# Designing a nanobody for an acidic, polar helical surface

A binding site rich in acidic side chains poses a particular problem. Glutamates and aspartates invite positive charge, but they are well solvated, and a binder must repay the water they give up. Scattered arginines complicate matters by repelling the same positive charges that the acids attract. Between these groups lie small polar residues and a few nonpolar patches, so charge, hydrogen bonding and shape must all be satisfied together.

The target here was a TetR/AcrR family transcriptional regulator from Bacteroidota, and the binder was a nanobody, a single antibody domain that makes contact mainly through three loops, CDR1 to CDR3. No binding was measured for these notes; every structure and every effect is a prediction.

Target sequence: MEDKEVKDKILAGSEALFMKYGIRSVSMDDIARHLSVSKKTLYQHFADKDELVTVMSQEHMKRDIKEYEQIERESENSIDELNKISVRLRCDMEEMNPSLLFDLQKFHPKAWALWQQHKSESIMSSIVRNLNQGISEGYFREDIHPEVLALSRLILIESAFDERIFPKDKFNLAQVQSQFFDHFVYGLCTDKGRKLYQKYKDHSDQPNKPIHKTTKHESIL

Starting nanobody: QVQLVESGGGVVQAGGSLRLSCAASGSSFSIYVMAWYRQAPGNVRRLVAAIGRFGKPINYEDSVRGRFTISRDNAENTVSLQMNSLKPEDTAIYYCNVAGGPRNRYGGDNSWGQGTQVTVSS

Structure prediction before any mutation:
């Protein structure tokens, strides 16, 4: 197996473990055991867990950018785009350990800085662009302030991971995020936009309707 | 922020054609949804057409649908509006901007240029 293929296997397998169990709960030994690689091989590619988390985070955010651009390209309008994002978020959040974001913030400052940059440069501009597009399409109200609402959206997304606010023994991460997403969307809409969004939601909620993960898993993280 | 300069306006007979151009400079042009607006005398500025980042038109005012075509060239940082079958009611100052409503007053996200006058005579 080529060195690049081994590195990619380690990155993908580590990401799956961290998403499921949280970053703090998964040691380098756990990763080596899970992937059936030696600790020597693991440390040949990554000096420590912090480097592994940092590189994994970089690669994850690169995939995020590409996959959200693909959703935008495939979408018929700003509401279609939001609906596709909501489906993606629901799927991702059902698999994710809610401690993931807090573990990054507390124990992995390099990866946390990458997340802050990704949030302020990529995610922020994508939300603002979607809002301005929807205003011009007549689906979002002209009296909204796109930057204010994008910032408030990001704050609420992060708050859902905070166990002090939403304890995991009382709240489900995917349900909290879905409530925040719908709140955001319905607050944006004109009457025309609300009707279209409801139409997409009714279609998505129909029994036996296939809901496909057509893109690789991405976390909002 | 994007700095924008409109051009291509003029006086034309009804039924004629004009091509408006908008040259952009400043921030990364390709990350914005772009639009053409117009303001007739005594009226508010209204959306004419908008175009997505990847070159797909996303909206046309009903009165121009089928007659006007919006396009963009991200390599040249330009947005264009091909106006065919012009009517006297198309007479206005035409502006380009980042898509959105007149809400630029809240964030000052992007300022308006001077626009380009289009006059359609009977």
């Amino acid at each position: 197996m080529e060195d690049k293929e081994v590195k990619d296997k380690i990155l993908a397998g580590s990401e799956a473990l961290f998403m499921k169990y949280g970053i703090r709960s998964v040691s380098m030994d756990d990763i080596a055991r899970h992937l059936s690689v030696s600790k020597k091989t693991l440390y040949q590619h990554f000096a420590d867990k912090d480097e592994l988390v940092t590189v994994m985070s970089q690669e994850h955010m690169k995939r995020d950018i590409k996959e959200y651009e693909q959703i935008e390209r495939e979408s018929e309008n700003s509401i279609d785009e939001l609906n596709k994002i909501s489906v993606r978020l629901r799927c991702d959040m059902e698999e994710m350990n809610p401690s993931l974001l807090f573990d990054l913030q507390k124990f992995h400052p390099k990866a946390w800085a990458l997340w802050q940059q990704h949030k302020s440069e990529s995610i922020m501009s994508s939300i603002v662009r979607n809002l301005n597009q929807g205003i011009s399409e007549g689906y979002f109200r002209e009296d909204i302030h796109p930057e204010v609402l994008a910032l408030s959206r990001l704050i609420l997304i992060e708050s859902a991971f905070d166990e002090r606010i939403f304890p995991k023994d009382k709240f489900n991460l995917a349900q909290v995020q879905s409530q925040f997403f719908d709140h955001f969307v319905y607050g944006l809409c004109t009457d025309k936009g609300r009707k279209l969004y409801q139409k997409y939601k009714d279609h998505s909620d129909q029994p036996n309707k296939p809901i496909h993960k057509t893109t690789k898993h991405e976390s909002i993280l | 922020q994007v700095q924008l300069v409109e051009s291509g306006g003029g006086v034309v007979q009804a039924g004629g054609s004009l091509r408006l151009s908008c040259a952009a400079s400043g921030s990364s042009f390709s990350i914005y949804v772009m639009a053409w607006y117009r303001q007739a005398p005594g009226n508010v500025r209204r959306l004419v057409a908008a175009i997505g980042r990847f070159g797909k038109p996303i909206n046309y005012e009903d009165s121009v649908r089928g007659r006007f075509t919006i396009s963009r060239d991200n390599a040249e940082n330009t947005v264009s509006l091909q106006m065919n079958s012009l009517k006297p009611e198309d007479t206005a100052i035409y502006y380009c901007n980042v898509a959105g409503g007149p809400r630029n007053r809240y964030g000052g996200d992007n300022s308006w240029g001077q626009g380009t006058q289009v006059t359609v005579s009977s």

Residues are numbered sequentially along each chain. In the starting model, CDR2 did much of the work. The binder's R53 formed a salt bridge with the target's E72 while lying close to the like-charged R129. F54 rested against E72 and R73, K56 hydrogen-bonded to the backbone of S75, I58 lay against Q133, and N59 hydrogen-bonded to the backbone of S136. V33 in CDR1 met R129 and Q133. In CDR3, R103 touched E142 and Y106 touched H145.

Each mutant below was built on the best design so far and compared with it.

## 1. N104S + G107Y

Both substitutions fell in CDR3, and neither N104 nor G107 had a steady contact with the target. N104S exchanged one small polar residue for another, while G107Y put a large aromatic ring in place of a bare glycine.

The pair yielded a binder predicted to grip the target far less firmly than the starting design, which remained the best. The model gave no dependable placement of the mutant, so new contacts could not be read. Tyrosine's bulk may have disturbed the loop, but the earlier contacts do not explain the result.

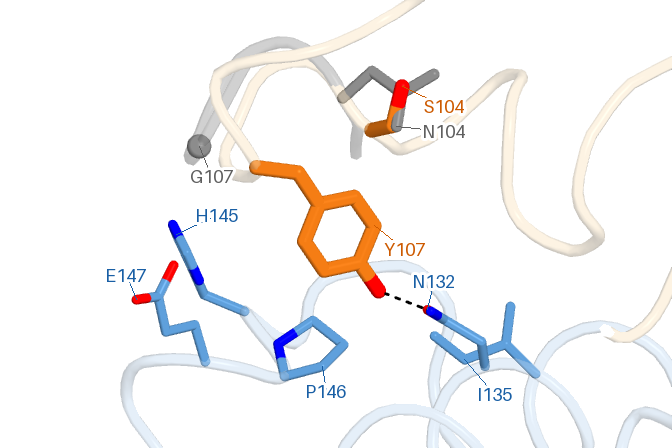
Close-up of G107Y and N104S, with the target's N132, I135, H145, P146 and E147. Each close-up shows one of several predicted models, with close polar atoms joined by dashes; a bond that most other predictions lack is treated as absent in the text.

## 2. V33S + A99L

V33, in CDR1, touched the target's R129 and Q133. A99, in CDR3, made only marginal contact with N132 and S136. The mutant had a smaller, polar residue at 33 and a larger, nonpolar one at 99.

The combination was predicted to be favorable for binding, and both substitutions were carried forward. The binder shifted on the target. S33 kept only a slight contact with R129, while L99 now rested against S136. The larger leucine probably filled space that alanine had left open, though the two effects were not separated.

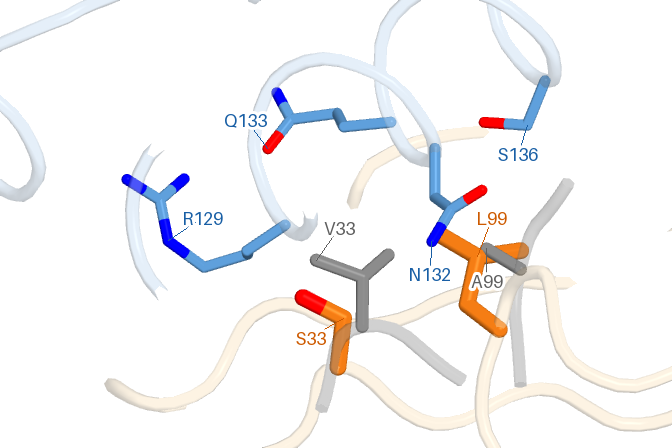
Close-up of A99L and V33S, with the target's R129, N132, Q133 and S136.

## 3. S33K + F54M

S33 now sat at the edge of R129. F54, in CDR2, lay against E69, E72 and R73. The mutant placed a positive charge at 33 and exchanged the aromatic ring at 54 for a flexible, nonpolar chain.

As a result of S33K + F54M, predicted affinity decreased greatly, and the best design so far was kept. No reliable bound arrangement emerged. Lysine near the target's R129 would have set like charges against each other, a plausible contributor, but the share of each substitution is unknown.

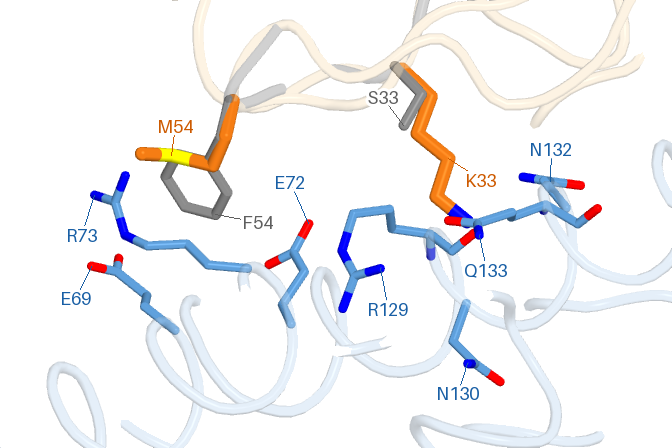
Close-up of F54M and S33K, with the variant laid onto the earlier design's pose and the target's E69, E72, R73, R129, N130, N132 and Q133.

## 4. R53Y + I58T

In the shifted pose, the binder's R53 formed salt bridges with both E69 and E72, still close to R129. I58, also in CDR2, lay against Q133 and E137. The mutant put an uncharged aromatic residue at 53 and a smaller, more polar one at 58.

Predicted binding strength for the R53Y + I58T mutant seemed far lower than for the best design so far, which stood unchanged. The contacts could not be modelled with any certainty. Tyrosine cannot supply the positive charge that paired with the two glutamates, which probably mattered, although I58T was changed alongside it.

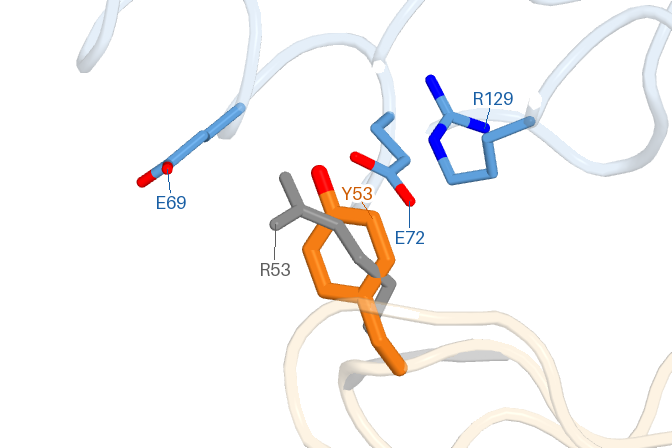
Close-up of R53Y, with the variant laid onto the earlier design's pose and the target's E69, E72 and R129.

## 5. R53N + Y106F

This mutant revisited R53, with its salt bridges to E69 and E72, and also changed Y106, the CDR3 residue that touched H145. Asparagine is polar but uncharged; phenylalanine keeps tyrosine's ring and drops its hydroxyl.

The mutant was predicted to grip the target far less firmly than the best design so far, and neither substitution was kept. Its position on the target was left unresolved. Loss of the positive charge at 53 is again a likely factor, though Y106F may have contributed.

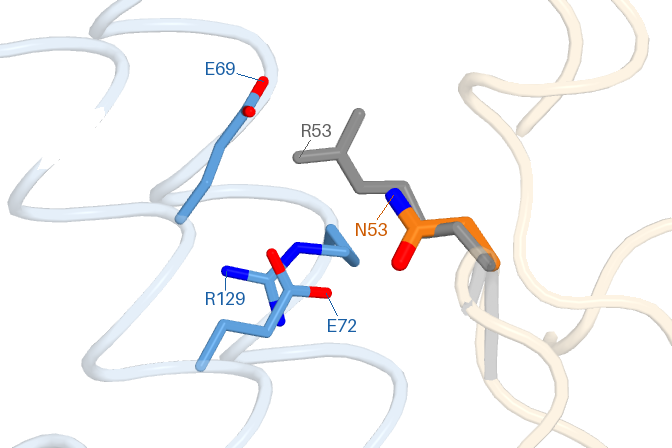
Close-up of R53N, with the variant laid onto the earlier design's pose and the target's E69, E72 and R129.

## 6. I58T + R105N

I58T returned, this time without a change at 53. I58 still met the target's Q133 and E137, while R105, in CDR3, made only a marginal contact with I144. Asparagine at 105 removed a positive charge.

I58T + R105N was predicted to be strongly unfavorable for binding, so the best design so far was retained. The model settled on no trustworthy interface. Threonine offers less nonpolar surface than isoleucine, which may have weakened the contact at 58, but R105N remains a possible cause too.

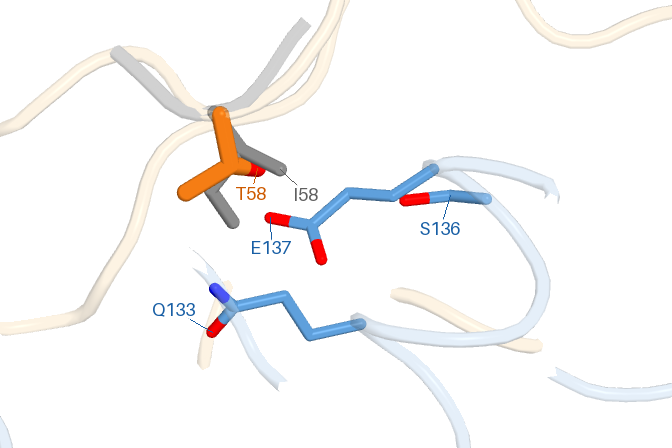
Close-up of I58T, with the target's Q133, S136 and E137.

## 7. M34V + L99P

M34, in CDR1, had no steady contact with the target. L99, introduced earlier, rested against S136. The mutant exchanged M34 for a smaller nonpolar residue and L99 for proline, which restricts the backbone.

As a result of M34V + L99P, predicted affinity fell greatly, and L99 and M34 both stayed. No contacts could be assigned with confidence. Proline's rigidity may have been poorly suited to this part of CDR3, though M34V was not tested apart from it.

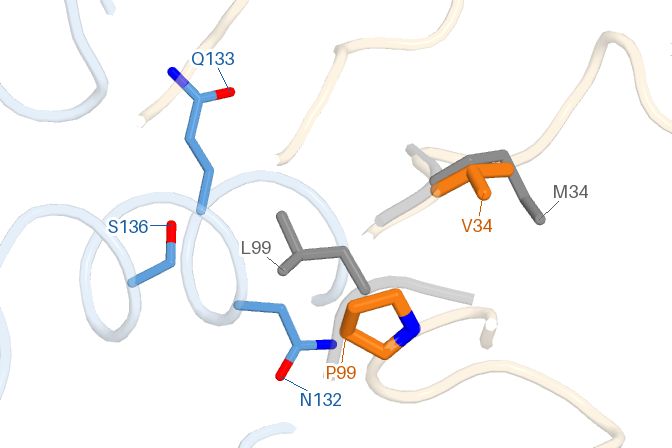
Close-up of L99P and M34V, with the variant laid onto the earlier design's pose and the target's N132, Q133 and S136.

## 8. F54Y + R105N

F54 lay against E69, E72 and R73, and R105 sat at the margin of I144. Tyrosine kept the aromatic ring at 54 and added a hydroxyl, while R105N appeared for a second time.

Predicted binding strength for the F54Y + R105N mutant seemed far lower than for the best design so far, which was carried on unaltered. The interface could not be defined. Removing R105's positive charge beside an acidic surface may have hurt, but the conservative change at 54 cannot be excluded.

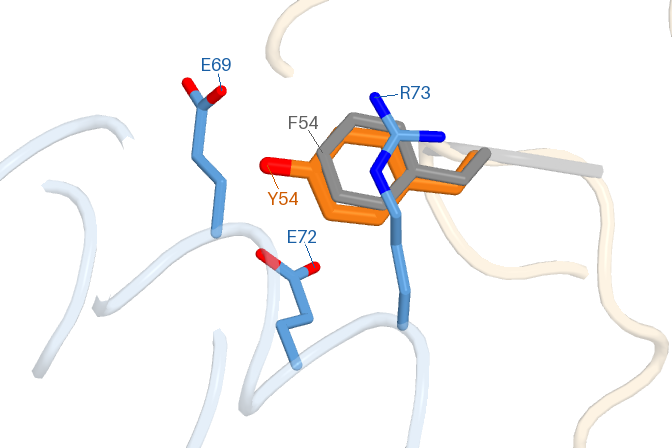
Close-up of F54Y, with the variant laid onto the earlier design's pose and the target's E69, E72 and R73.

## 9. K56R + I58L

K56, in CDR2, hydrogen-bonded to the backbone of the target's S75, and I58 met Q133 and E137. Both substitutions were conservative: one positive charge for another, and one nonpolar side chain for another of the same size.

The mutant was predicted to grip the target less firmly than the best design so far, and it was not adopted. R56 kept the hydrogen bond to S75's backbone, and Y106 gained a contact with E147. L58, however, touched Q133 but no longer E137. That loss of nonpolar contact by a differently branched side chain may account for the drop.

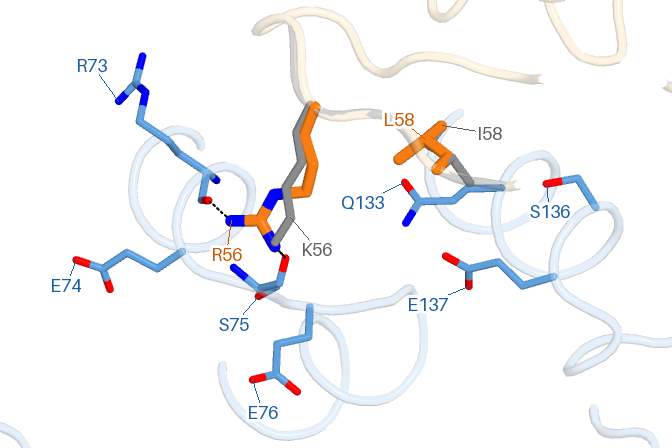
Close-up of K56R and I58L, with the target's R73, E74, S75, E76, Q133, S136 and E137.

## 10. R53K + G100F

R53 still paired with E69 and E72, and G100, in CDR3, lay at the edge of N132. Lysine preserved the positive charge at 53, while phenylalanine brought a large nonpolar ring to 100.

R53K + G100F was predicted to be strongly unfavorable for binding, and the best design so far kept its place. The modelled pose was too uncertain to interpret. Lost charge cannot be the reason here; a nonpolar ring beside the polar N132 may be, though R53K could also have played a part.

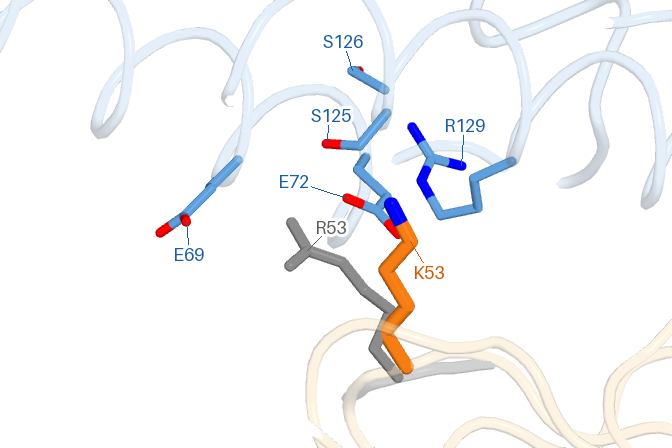
Close-up of R53K, with the variant laid onto the earlier design's pose and the target's E69, E72, S125, S126 and R129.

## 11. G100R + N104S

G100 was still marginal to N132, and N104 now had a similarly slight contact with H145. The mutant placed a long, positively charged side chain at 100 and brought back N104S, this time without G107Y.

As a result of G100R + N104S, predicted affinity increased greatly, and both substitutions were carried forward. The binder shifted again. S104 hydrogen-bonded to N132 and E147 and lay against P146; G101's backbone hydrogen-bonded to N132; and R103 reached D143 and I144. R100 itself still only grazed N132. Serine's small, polar side chain probably suited this crowded polar spot, but G100R may have helped bring about the shift.

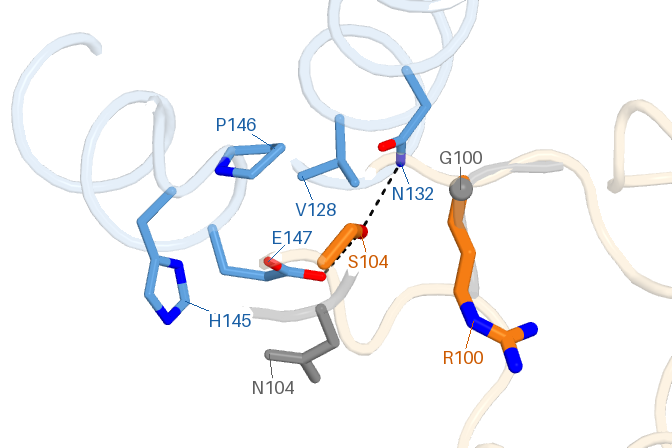
Close-up of N104S and G100R, with the target's V128, N132, H145, P146 and E147.

## 12. I58Y + N59S

I58 lay against Q133 and E137, and N59 hydrogen-bonded to the backbone of S136. Tyrosine added a ring and a hydroxyl at 58; serine shortened the polar side chain at 59.

Predicted binding strength for the I58Y + N59S mutant seemed far lower than for the best design so far, and neither substitution was kept. Yet Y58 retained both neighbors and gained a hydrogen bond to Q133, S59 kept the bond to S136's backbone, and K56 gained a contact with E76. Only R53's contact with R129 disappeared. These contacts do not explain so large a fall.

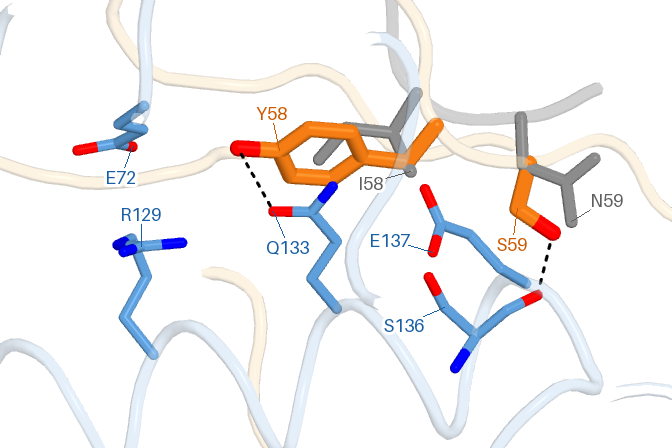
Close-up of I58Y and N59S, with the target's E72, R129, Q133, S136 and E137.

## 13. I58Y + S104T

I58Y was tried again, now with a change at S104, which hydrogen-bonded to N132 and E147 and touched P146. Threonine keeps serine's hydroxyl but adds a methyl group.

The mutant was predicted to grip the target far less firmly than the best design so far, which continued unchanged. No settled pose was available to compare. The extra methyl may have been too much for the space around S104, but I58Y had also been present in the previous losing pair.

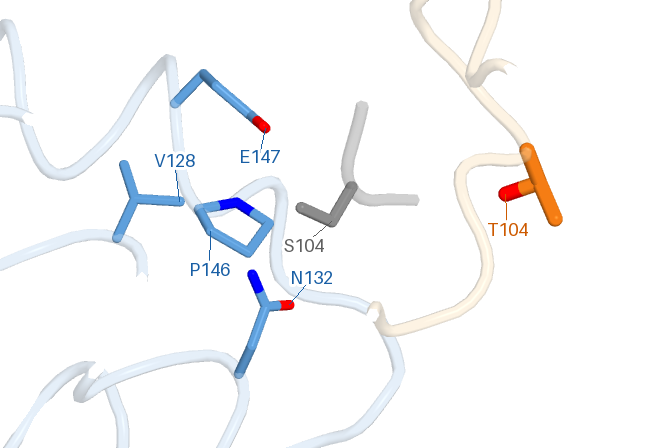
Close-up of S104T, with the variant laid onto the earlier design's pose and the target's V128, N132, P146 and E147.

## 14. L99G + G101D

L99 rested against S136, and G101's backbone hydrogen-bonded to N132. The mutant removed the side chain at 99 and added a negative charge at 101.

L99G + G101D was predicted to be strongly unfavorable for binding, so L99 and G101 were retained. The model offered no firm view of the new contacts. An aspartate facing an acidic surface would probably be repelled, while the loss of leucine's contact may also have counted.

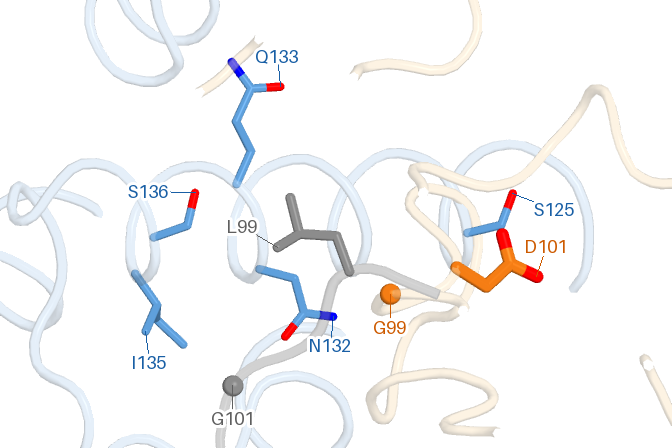
Close-up of G101D and L99G, with the variant laid onto the earlier design's pose and the target's S125, N132, Q133, I135 and S136.

## 15. I58K + S104I

I58 met Q133 and E137; S104 held its hydrogen bonds to N132 and E147. Lysine brought a positive charge to 58, and isoleucine brought a bulky nonpolar side chain to 104.

As a result of I58K + S104I, predicted affinity dropped greatly, and the best design so far was kept. Its binding arrangement stayed unclear. Isoleucine's side chain cannot form the hydrogen bonds that serine made, a likely cost, though I58K was not isolated.

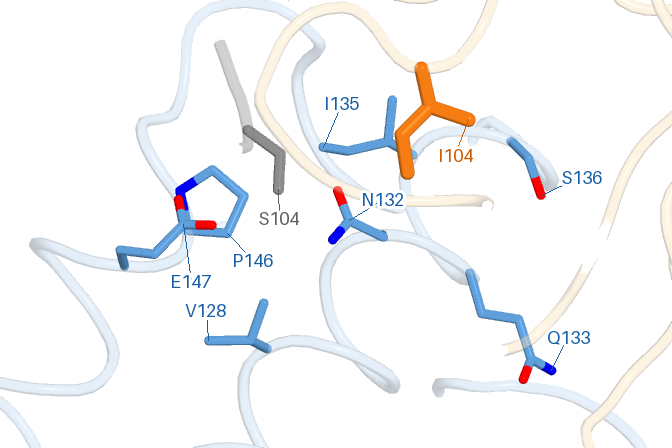
Close-up of S104I, with the variant laid onto the earlier design's pose and the target's V128, N132, Q133, I135, S136, P146 and E147.

## 16. F54D + R105L

F54 lay against E69, E72 and R73, and R105's backbone now hydrogen-bonded to E147. Aspartate replaced the ring at 54 with a negative charge, and leucine replaced the positive charge at 105 with a nonpolar side chain.

Predicted binding strength for the F54D + R105L mutant seemed far lower than for the best design so far, and both substitutions were dropped. No interface could be trusted. Aspartate near E69 and E72 would set like charges together, a probable penalty, with R105L as a possible second cause.

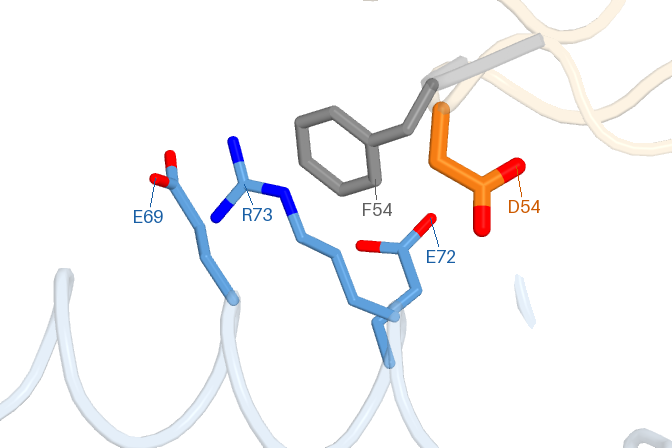
Close-up of F54D, with the variant laid onto the earlier design's pose and the target's E69, E72 and R73.

## The overall best

The overall best was the G100R + N104S mutant, which also carried V33S and A99L. It was predicted to bind far more strongly than the starting nanobody.

Final nanobody: QVQLVESGGGVVQAGGSLRLSCAASGSSFSIYSMAWYRQAPGNVRRLVAAIGRFGKPINYEDSVRGRFTISRDNAENTVSLQMNSLKPEDTAIYYCNVLRGPRSRYGGDNSWGQGTQVTVSS

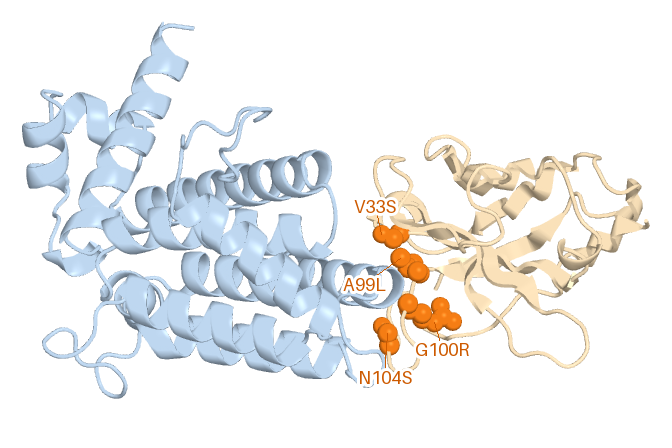
The whole final complex, with the target in pale blue, the binder in pale orange, and the side chains that differ from the start as orange spheres.

## What this target wants from a binder

The predictions favor a positive charge at 53, where R53 pairs with the target's E72. Uncharged replacements lost in pairs, and so did lysine, so arginine is the safest choice. At 54 they favor phenylalanine against E69, E72 and R73; methionine, tyrosine and aspartate all appeared in losing pairs. K56 and N59 hydrogen-bond to the backbones of S75 and S136, although arginine and serine kept those bonds in their own mutants.

Position 58 favors isoleucine, next to Q133 and E137. Threonine, leucine, tyrosine and lysine all came with weaker predicted binding, and tyrosine did so even with its contacts intact.

In CDR3, the predictions favor leucine at 99 against S136, glycine at 101, where the backbone bonds to N132, and serine at 104, which reaches N132, E147 and P146. R103 meets D143, I144 and H145, while the backbones of R105 and Y106 bond to E147. Y106 also lies against V128 and R129.

What to avoid, with less certainty, is negative charge facing the glutamates, extra positive charge beside R129, and bulk or nonpolar side chains at 104. Because every mutant combined two substitutions, these are preferences to test one at a time, not settled rules.